The target is the crossover junction endodeoxyribonuclease RuvC from Caldanaerobacter subterraneus subsp. tengcongensis.

Target sequence: MRVLGIDPGIATLGYGVVEYKNNKFSPIVYGAITTDAGVDKAFRLYTLYKGLEDIIKLYRPEIVAIEELFYNKNSKTVITIGEVRGISILAAVNSGVKVYEYTPLQVKQAVVGYGRAEKQQVQQMVKVLLNLDEIPKPDDVADALAVAICHCHSNNMLERLGYGR

Starting nanobody, numbered sequentially along the chain: QWQLVESGGGLVQAGGSLRLSCTASGFTFSVYLMGWYRQTAGNEREWVAFIHTDGGTHYADSVKGRFTISRDNAKNTVYLQMNSLKPEDTAVYYCAANNLALGGGWHWGQGTPVTVSS

Computed backbone of the complex, before any changes:
């Protein structure tokens, strides 16, 4: 089973494809799609959409996992994250790939083992769980891998409880 | 029924050594990621060291070069050799297991206290 995790951001979108097979997590590919702040936002969003579409075509994940938008105050950053999340979901749907959403708490619990972990601990444990030589950089990449790991843990729990997929 | 039991904690002087052990039962030990977290009073738990199913090791920067993790699958036991101990290493040390084979659940031991006196 292949999972594409996404950490949405306009300047830097983190992505990671993780395969769960034979009781082992394996990273398939991970990286960032970057856009220049000097480019019109519509074209930055288009670049991210096309980049995600290409990743989906090439690596053929069965699902996309994305973090739920958590906020209690309006800000320009939250709106832009929402826009990037929107085009990311659209890229998955247009490619016939199912989307799952996870809260920051769910991601922390799955990756670190408890929900009050600091973000740095999540990134360090991505290295540990995937048996990598280094923490993936930029941080957006480690965060995208964390969401993918979160889904892998949740999907196995659902299958173990007898939920159909 | 699964269980993780830590031993080897205690009081030691700075510069000294301790070896922690964690014995597992009730699950197939060889397919688990095994390791250690620690927690000081009033702080979040922090990871210390982990050993993967294929023997790959990972250490927190604060302990790298001083601590060595190992596993003995025949004894269902993971070890943490702690050398050159510092007062900052004072914590409750928790054995941790992640069942990568069974959907990534975390299992915790009860903890073993380690005190490093100056």
């Amino acid at each position: 089973m292949r999972v594409l995790g996404i950490d949405p951001g306009i300047a830097t979108l983190g992505y990671g494809v993780v395969e769960y097979k034979n009781n082992k997590f394996s990273p398939i590919v991970y990286g960032a799609i970057t856009t220049d702040a000097g480019v019109d936002k519509a074209f930055r969003l288009y670049t991210l959409y096309k980049g995600l579409e290409d990743i989906i075509k090439l690596y053929r994940p069965e699902i996309v996992a994305i973090e739920e938008l958590f906020y209690n105050k309006n800000s320009k950053t939250v709106i832009t994250i929402g826009e990037v999340r929107g085009i990311s979901i659209l890229a998955a749907v247009n490619s016939g790939v199912k989307v799952y959403e996870y809260t920051p708490l769910q991601v922390k619990q799955a990756v670190v083992g408890y929900g009050r972990a600091e973000k740095q601990q999540v990134q360090q444990m991505v290295k540990v769980l995937l048996n990598l030589d280094e923490i993936p950089k930029p941080d957006d990449v480690a965060d995208a891998l964390a969401v993918a790991i979160c889904h892998c843990h949740s999907n196995n729990m659902l299958e173990r409880l007898g939920y159909g997929r | 029924q699964w269980q993780l039991v830590e031993s080897g904690g205690g009081l030691v002087q700075a510069g000294g050594s301790l070896r922690l052990s964690c014995t597992a039962s009730g699950f197939t030990f060889s397919v688990y990621l095994m390791g250690w977290y620690r927690q000081t009073a009033g702080n979040e738990r922090e990871w210390v060291a982990f050993i993967h199913t294929d023997g790959g090791t990972h250490y927190a920067d604060s302990v790298k070069g001083r601590f060595t993790i190992s596993r003995d699958n025949a004894k269902n036991t993971v070890y943490l050799q702690m050398n050159s101990l510092k007062p900052e290493d004072t914590a409750v040390y928790y054995c941790a297991a992640n069942n990568l084979a069974l959907g990534g659940g975390w299992h915790w031991g009860q903890g073993t206290p380690v005190t490093v006196s100056s």

All structures and outcomes here are computed predictions, not experimental measurements.

## Candidate 1: Leu102 to Pro

With Leu102 to Pro in the binder's CDR3, predicted binding goes up sharply. Leucine only grazes target Tyr20, whereas proline nestles against Tyr20, Phe25, Met157, Leu158 and Leu161. Neighboring binder Gly103 also gains a backbone hydrogen bond with target His153. Proline's rigid ring may hold the loop in a shape that suits this hydrophobic patch. This candidate becomes the parent, the design on which further mutations are made.

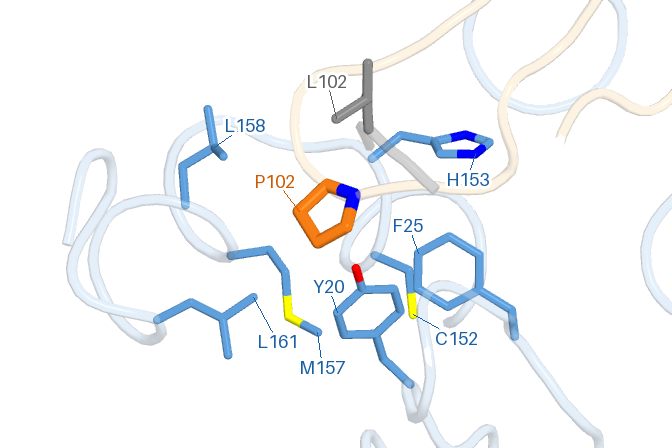
Leu102 (gray, overlaid on the new pose) to Pro (orange), with target residues including Tyr20, Phe25 and Met157 in blue. The close-ups each come from a single predicted structure, whose polar contacts are dashed; the text follows the consensus of the predictions, so the two can differ.

## Candidate 2: Pro102 to Leu, Trp106 to Phe

For Pro102 to Leu with Trp106 to Phe, both in CDR3, the model predicts greatly impaired binding. Leucine finds target Met1 and Cys152 but gives up Phe25, Leu158 and Leu161. Phenylalanine keeps much of tryptophan's packing, yet loses target Leu129 and lacks the ring NH to bond with the Ala110 backbone. Either mutation could be responsible, and neither is kept.

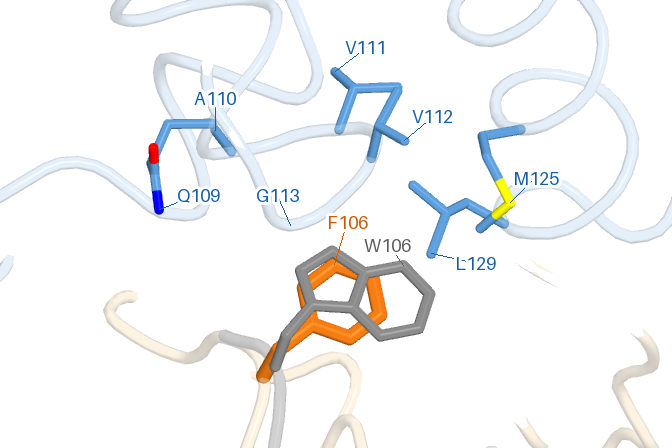
Trp106 to Phe, with target Ala110, Val111, Met125 and Leu129.

## Candidate 3: Gly56 to Asn, His58 to Asp

Gly56 to Asn and His58 to Asp, in CDR2, are expected to leave the nanobody binding less tightly. Asparagine adds a hydrogen bond to target Asn131, and aspartate forms a salt bridge with target Lys127. However, histidine both hydrogen-bonds to and rests against those residues, and the new polar contacts may not make up for its ring. The parent stays.

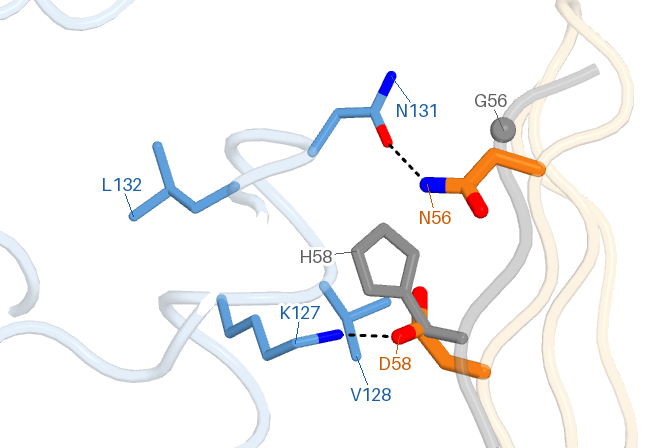
Gly56 to Asn and His58 to Asp, with target Lys127, Val128 and Asn131.

## Candidate 4: His52 to Tyr, Ala101 to Gly

In terms of predicted binding, His52 to Tyr with Ala101 to Gly is a large step backward. In the parent, His52 of CDR2 bonds to the backbone of target Val128 and lies against Leu129 and Asn131, while Ala101 of CDR3 makes only glancing contact. The mutant cannot be placed reliably on the target, so there are no new contacts to interpret. Both mutations are dropped.

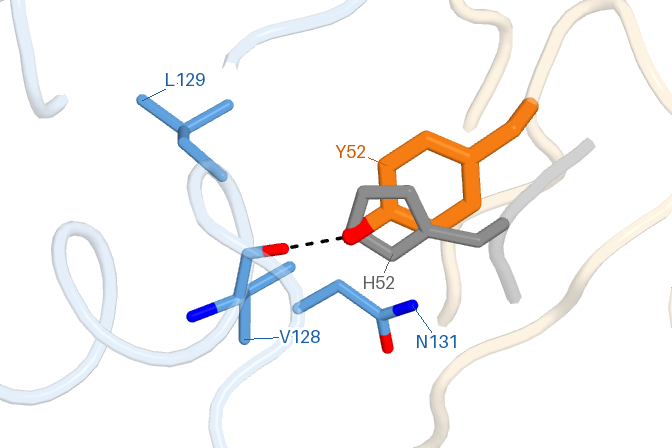
His52 to Tyr, with target Val128, Leu129 and Asn131.

## Candidate 5: His58 to Ser

With His58 to Ser, computed binding falls steeply. The model finds no dependable arrangement for the complex. Serine can hydrogen-bond, but it is probably too short to span target Lys127, Val128 and Asn131 as histidine does. The parent keeps His58.

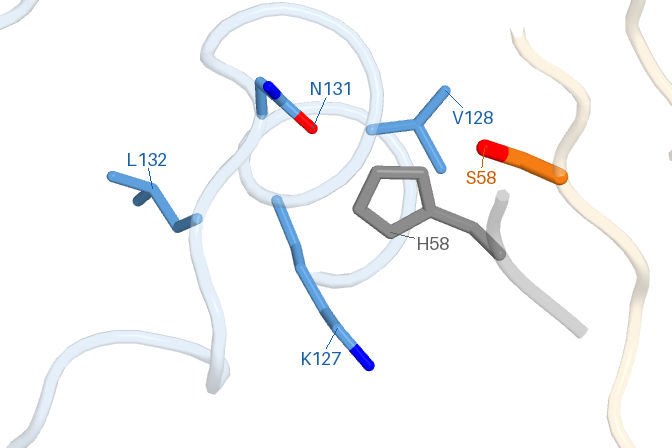
His58 to Ser, with target Lys127, Val128 and Asn131.

## Candidate 6: Asp54 to Ser

The model's output for Asp54 to Ser in CDR2 is essentially unaltered binding. Aspartate only brushes target Asn131, while serine hydrogen-bonds to it. Such a bond may do little more than replace one with water. The mutation is not carried forward.

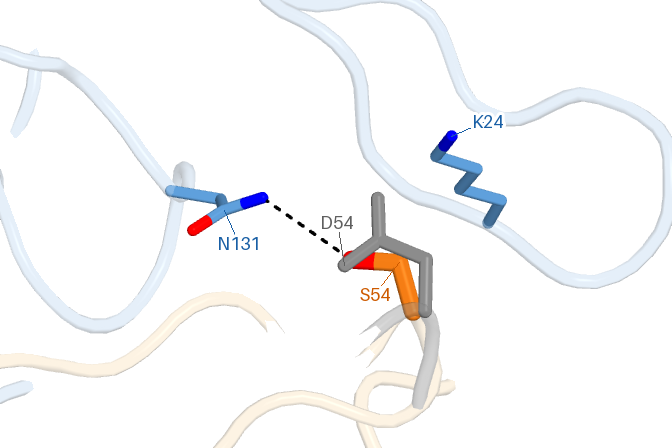
Asp54 to Ser, with target Lys24 and Asn131.

## Candidate 7: Asn99 to Lys

Asn99 to Lys in CDR3 is predicted to leave the nanobody binding more tightly. Asparagine lies at the fringe of target Asn23, and lysine is just within reach of target His153. These faint contacts do not explain the gain. This candidate becomes the parent, carrying Pro102 and Lys99.

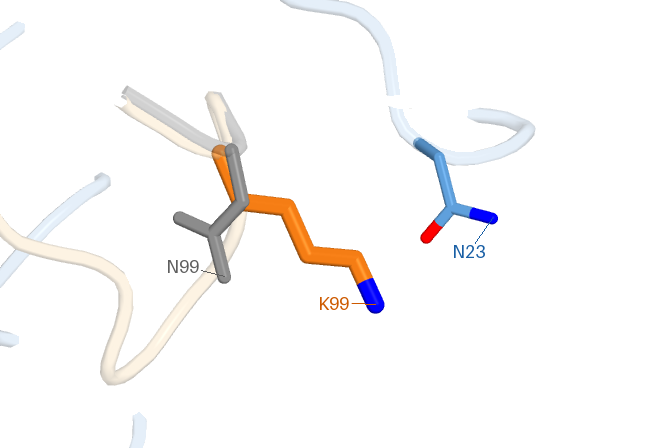
Asn99 to Lys, with target Asn23.

## Candidate 8: Ala101 to Gly

In modelled binding, Ala101 to Gly alone is a major setback. In the current parent, alanine's methyl group sits against target Tyr20, which glycine hardly reaches. The backbone bond between binder Gly103 and target His153 also disappears. Glycine plausibly both removes packing and loosens CDR3, and Ala101 stays.

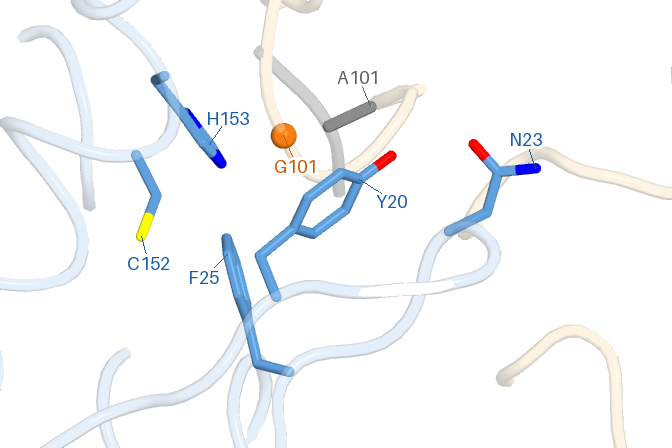
Ala101 to Gly, with target Tyr20, Phe25 and His153.

## Candidate 9: His52 to Tyr

With His52 to Tyr alone, predicted binding goes far down. Again no trustworthy complex emerges, so each mutation of candidate 4 is damaging by itself in this parent. The longer tyrosine may not fit where histidine tucks against target Leu129 and Asn131 and bonds to the Val128 backbone. His52 is retained.

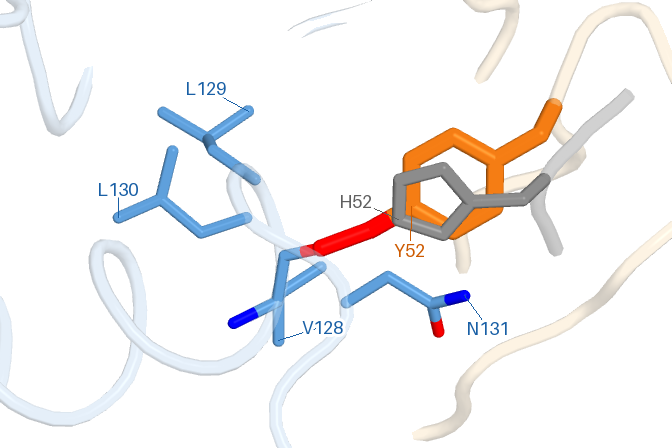
His52 to Tyr, with target Val128, Leu129, Leu130 and Asn131.

## Candidate 10: Trp106 to Met

For Trp106 to Met, the model reports severely impaired binding. Tryptophan covers target Val111, Val112, Gly113, Met125 and Leu129 and hydrogen-bonds to the Ala110 backbone, while the mutant has no convincing placement. Methionine is hydrophobic too, which suggests that the site needs the broad, flat ring, its NH, or both. The parent is unchanged.

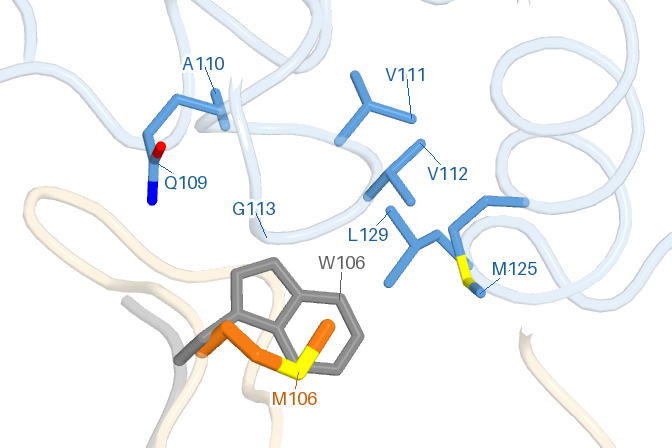
Trp106 to Met, with target Ala110, Val111, Val112 and Met125.

## Candidate 11: Ala101 to Gln, Trp106 to Phe

Ala101 to Gln with Trp106 to Phe is expected to leave the nanobody binding far less tightly. Glutamine, though larger, loses alanine's contact with target Tyr20. Phenylalanine once more forfeits target Leu129 and the bond to Ala110. This fits a preference for tryptophan, but the two effects cannot be separated. Neither mutation is kept.

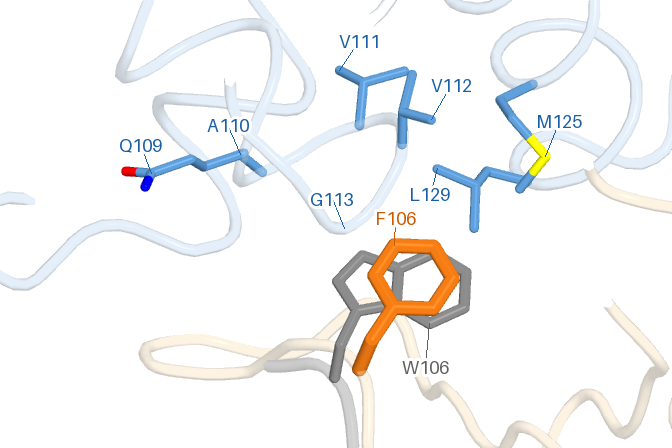
Trp106 to Phe, with target Ala110, Gly113, Met125 and Leu129.

## Candidate 12: Phe50 to Tyr

In terms of computed binding, Phe50 to Tyr in CDR2 falls far behind the parent. Both rings lie on target Met125 and Val128, but the binder's framework contacts change: Glu44 gains a hydrogen bond to target Arg116, while binder Arg45 and Trp47 lose theirs to target Gln121, and Trp47 also its bond to target Gln124. Accommodating a hydroxyl at this nonpolar spot may nudge the binder out of position. Phe50 stays.

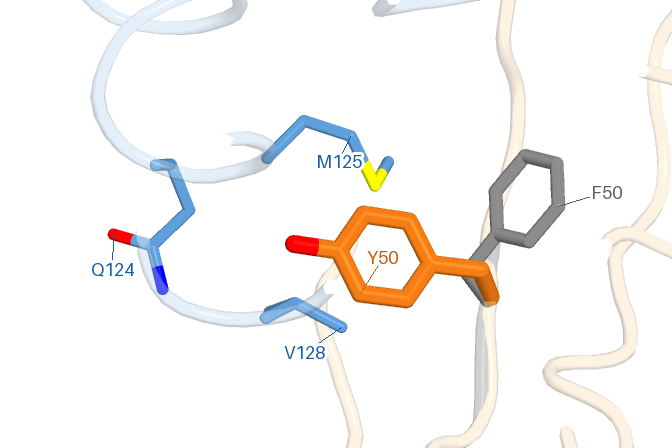
Phe50 to Tyr, with the parent overlaid on the new pose beside target Gln124, Met125 and Val128.

## Candidate 13: Phe50 to Thr

With Phe50 to Thr, predicted binding drops heavily. Threonine still touches target Val128 but no longer Met125, and binder Tyr37 loses its hold on target Val112. Taken with the tyrosine result, this suggests that the position needs a side chain both large and nonpolar. The mutation is discarded.

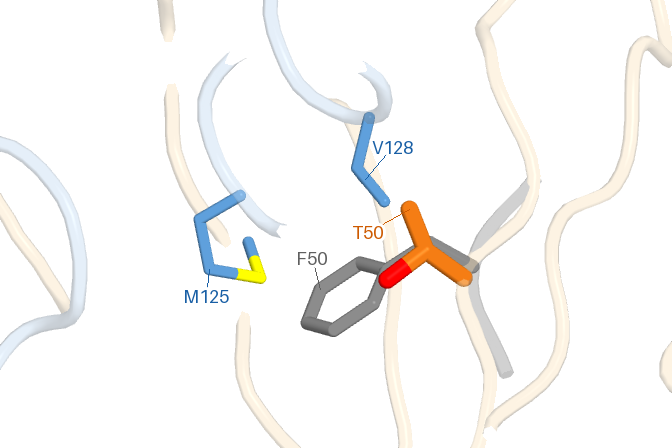
Phe50 to Thr, with target Met125 and Val128.

## Candidate 14: His58 to Met

The model's output for His58 to Met is much weaker binding. Methionine leans on target Gln124 and Val128 but abandons histidine's hydrogen bonds to Lys127 and Asn131. Framework bonds to target Gln121 and Gln124 vanish too. With serine also faring poorly, the position appears to need bulk and polarity together. His58 remains.

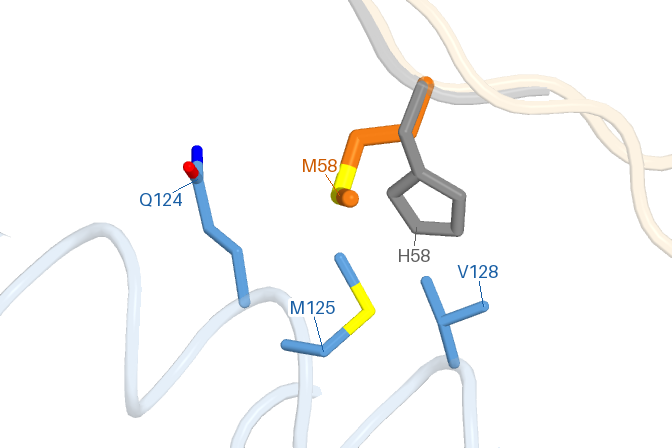
His58 to Met, with the parent overlaid on the new pose beside target Gln124, Met125 and Val128.

## Candidate 15: Gly56 to Asp

Gly56 to Asp is predicted to leave the nanobody binding about as tightly as before. Aspartate hydrogen-bonds to target Asn131, which glycine scarcely contacts, and packing elsewhere shows both gains and losses. As at binder position 54, another bond to this asparagine seems to add little. The parent stands.

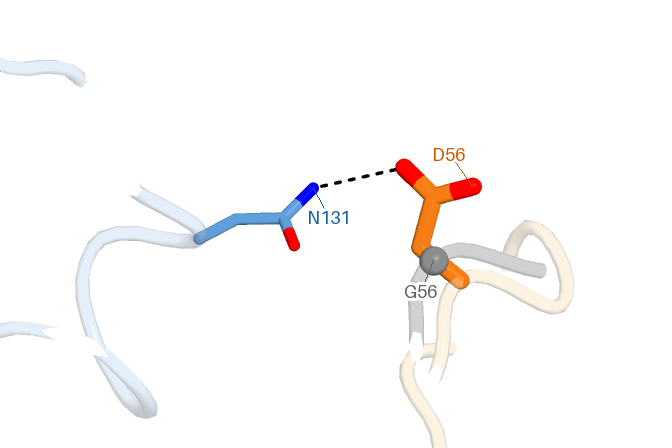
Gly56 to Asp, with target Asn131.

## Candidate 16: Gly104 to Arg

In predicted binding, Gly104 to Arg in CDR3 is a step backward. Both residues merely skim target His153, and binder Ala101 loses its contact with target Tyr20. Glycine may permit a loop shape that arginine disturbs without offering a contact in return. Gly104 is kept.

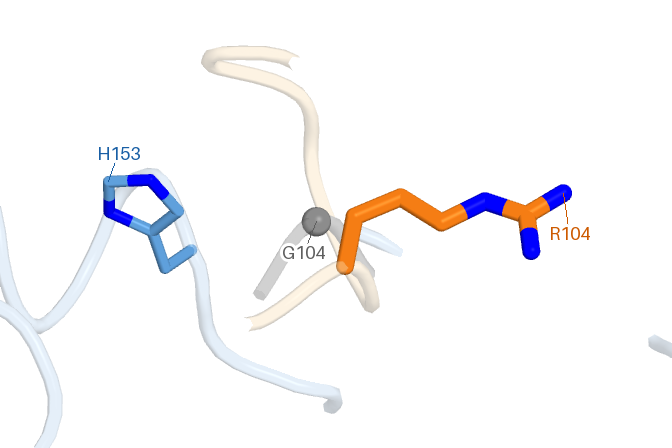
Gly104 to Arg, with target His153.

## Candidate 17: Gly56 to Lys, Asn98 to Val

With Gly56 to Lys in CDR2 and Asn98 to Val in CDR3, predicted binding goes up. Unlike glycine, lysine lies along target Asn131, bonds to its backbone and forms a salt bridge with Asp133. Valine surrenders asparagine's hydrogen bond to target His153 and makes little contact, while binder His52, Asp54 and Trp108 gain hydrogen bonds. The salt bridge is a plausible cause, but neither mutation is tested alone. Both are carried forward.

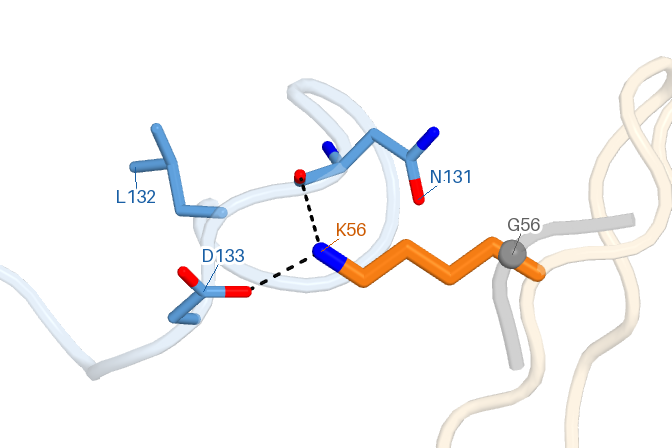
Gly56 to Lys, with target Asn131, Leu132 and Asp133.

## What the predictions favor

Candidate 17 is the best design overall, combining Gly56 to Lys, Asn98 to Val, Asn99 to Lys and Leu102 to Pro. Its interface is modelled with confidence, and its predicted binding is far better than the starting nanobody's.

Final sequence: QWQLVESGGGLVQAGGSLRLSCTASGFTFSVYLMGWYRQTAGNEREWVAFIHTDGKTHYADSVKGRFTISRDNAKNTVYLQMNSLKPEDTAVYYCAAVKLAPGGGWHWGQGTPVTVSS

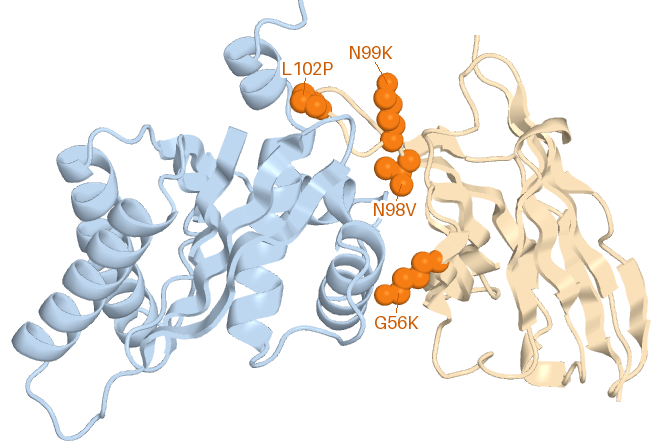
The final complex, with the target pale blue, the binder pale orange and side chains that differ from the start as orange spheres.

In CDR3, the predictions favor compact, nonpolar residues that restrain the loop: Ala101 against target Tyr20, and Pro102 against target Tyr20, Met157, Leu158 and Leu161. They also favor lysine at binder position 99, for unclear reasons. Binder Trp106 supplies a broad ring and a hydrogen bond donor to the target stretch from Ala110 to Gly113.

The target helix bearing Met125 and Val128 suits large hydrophobic rings, provided by binder Phe50 and the unvaried framework residue Trp47. Around target Lys127 and Asn131, the predictions favor histidines at binder positions 52 and 58, which combine packing with hydrogen bonding. Binder Lys56, facing target Asp133, is favored at least alongside binder Val98.

The changes to avoid in the binder are tyrosine at 50 or 52, a small residue at 50, replacement of His58 or Trp106, glycine at 101 and arginine at 104. An extra hydrogen bond to target Asn131 brings no predicted gain by itself.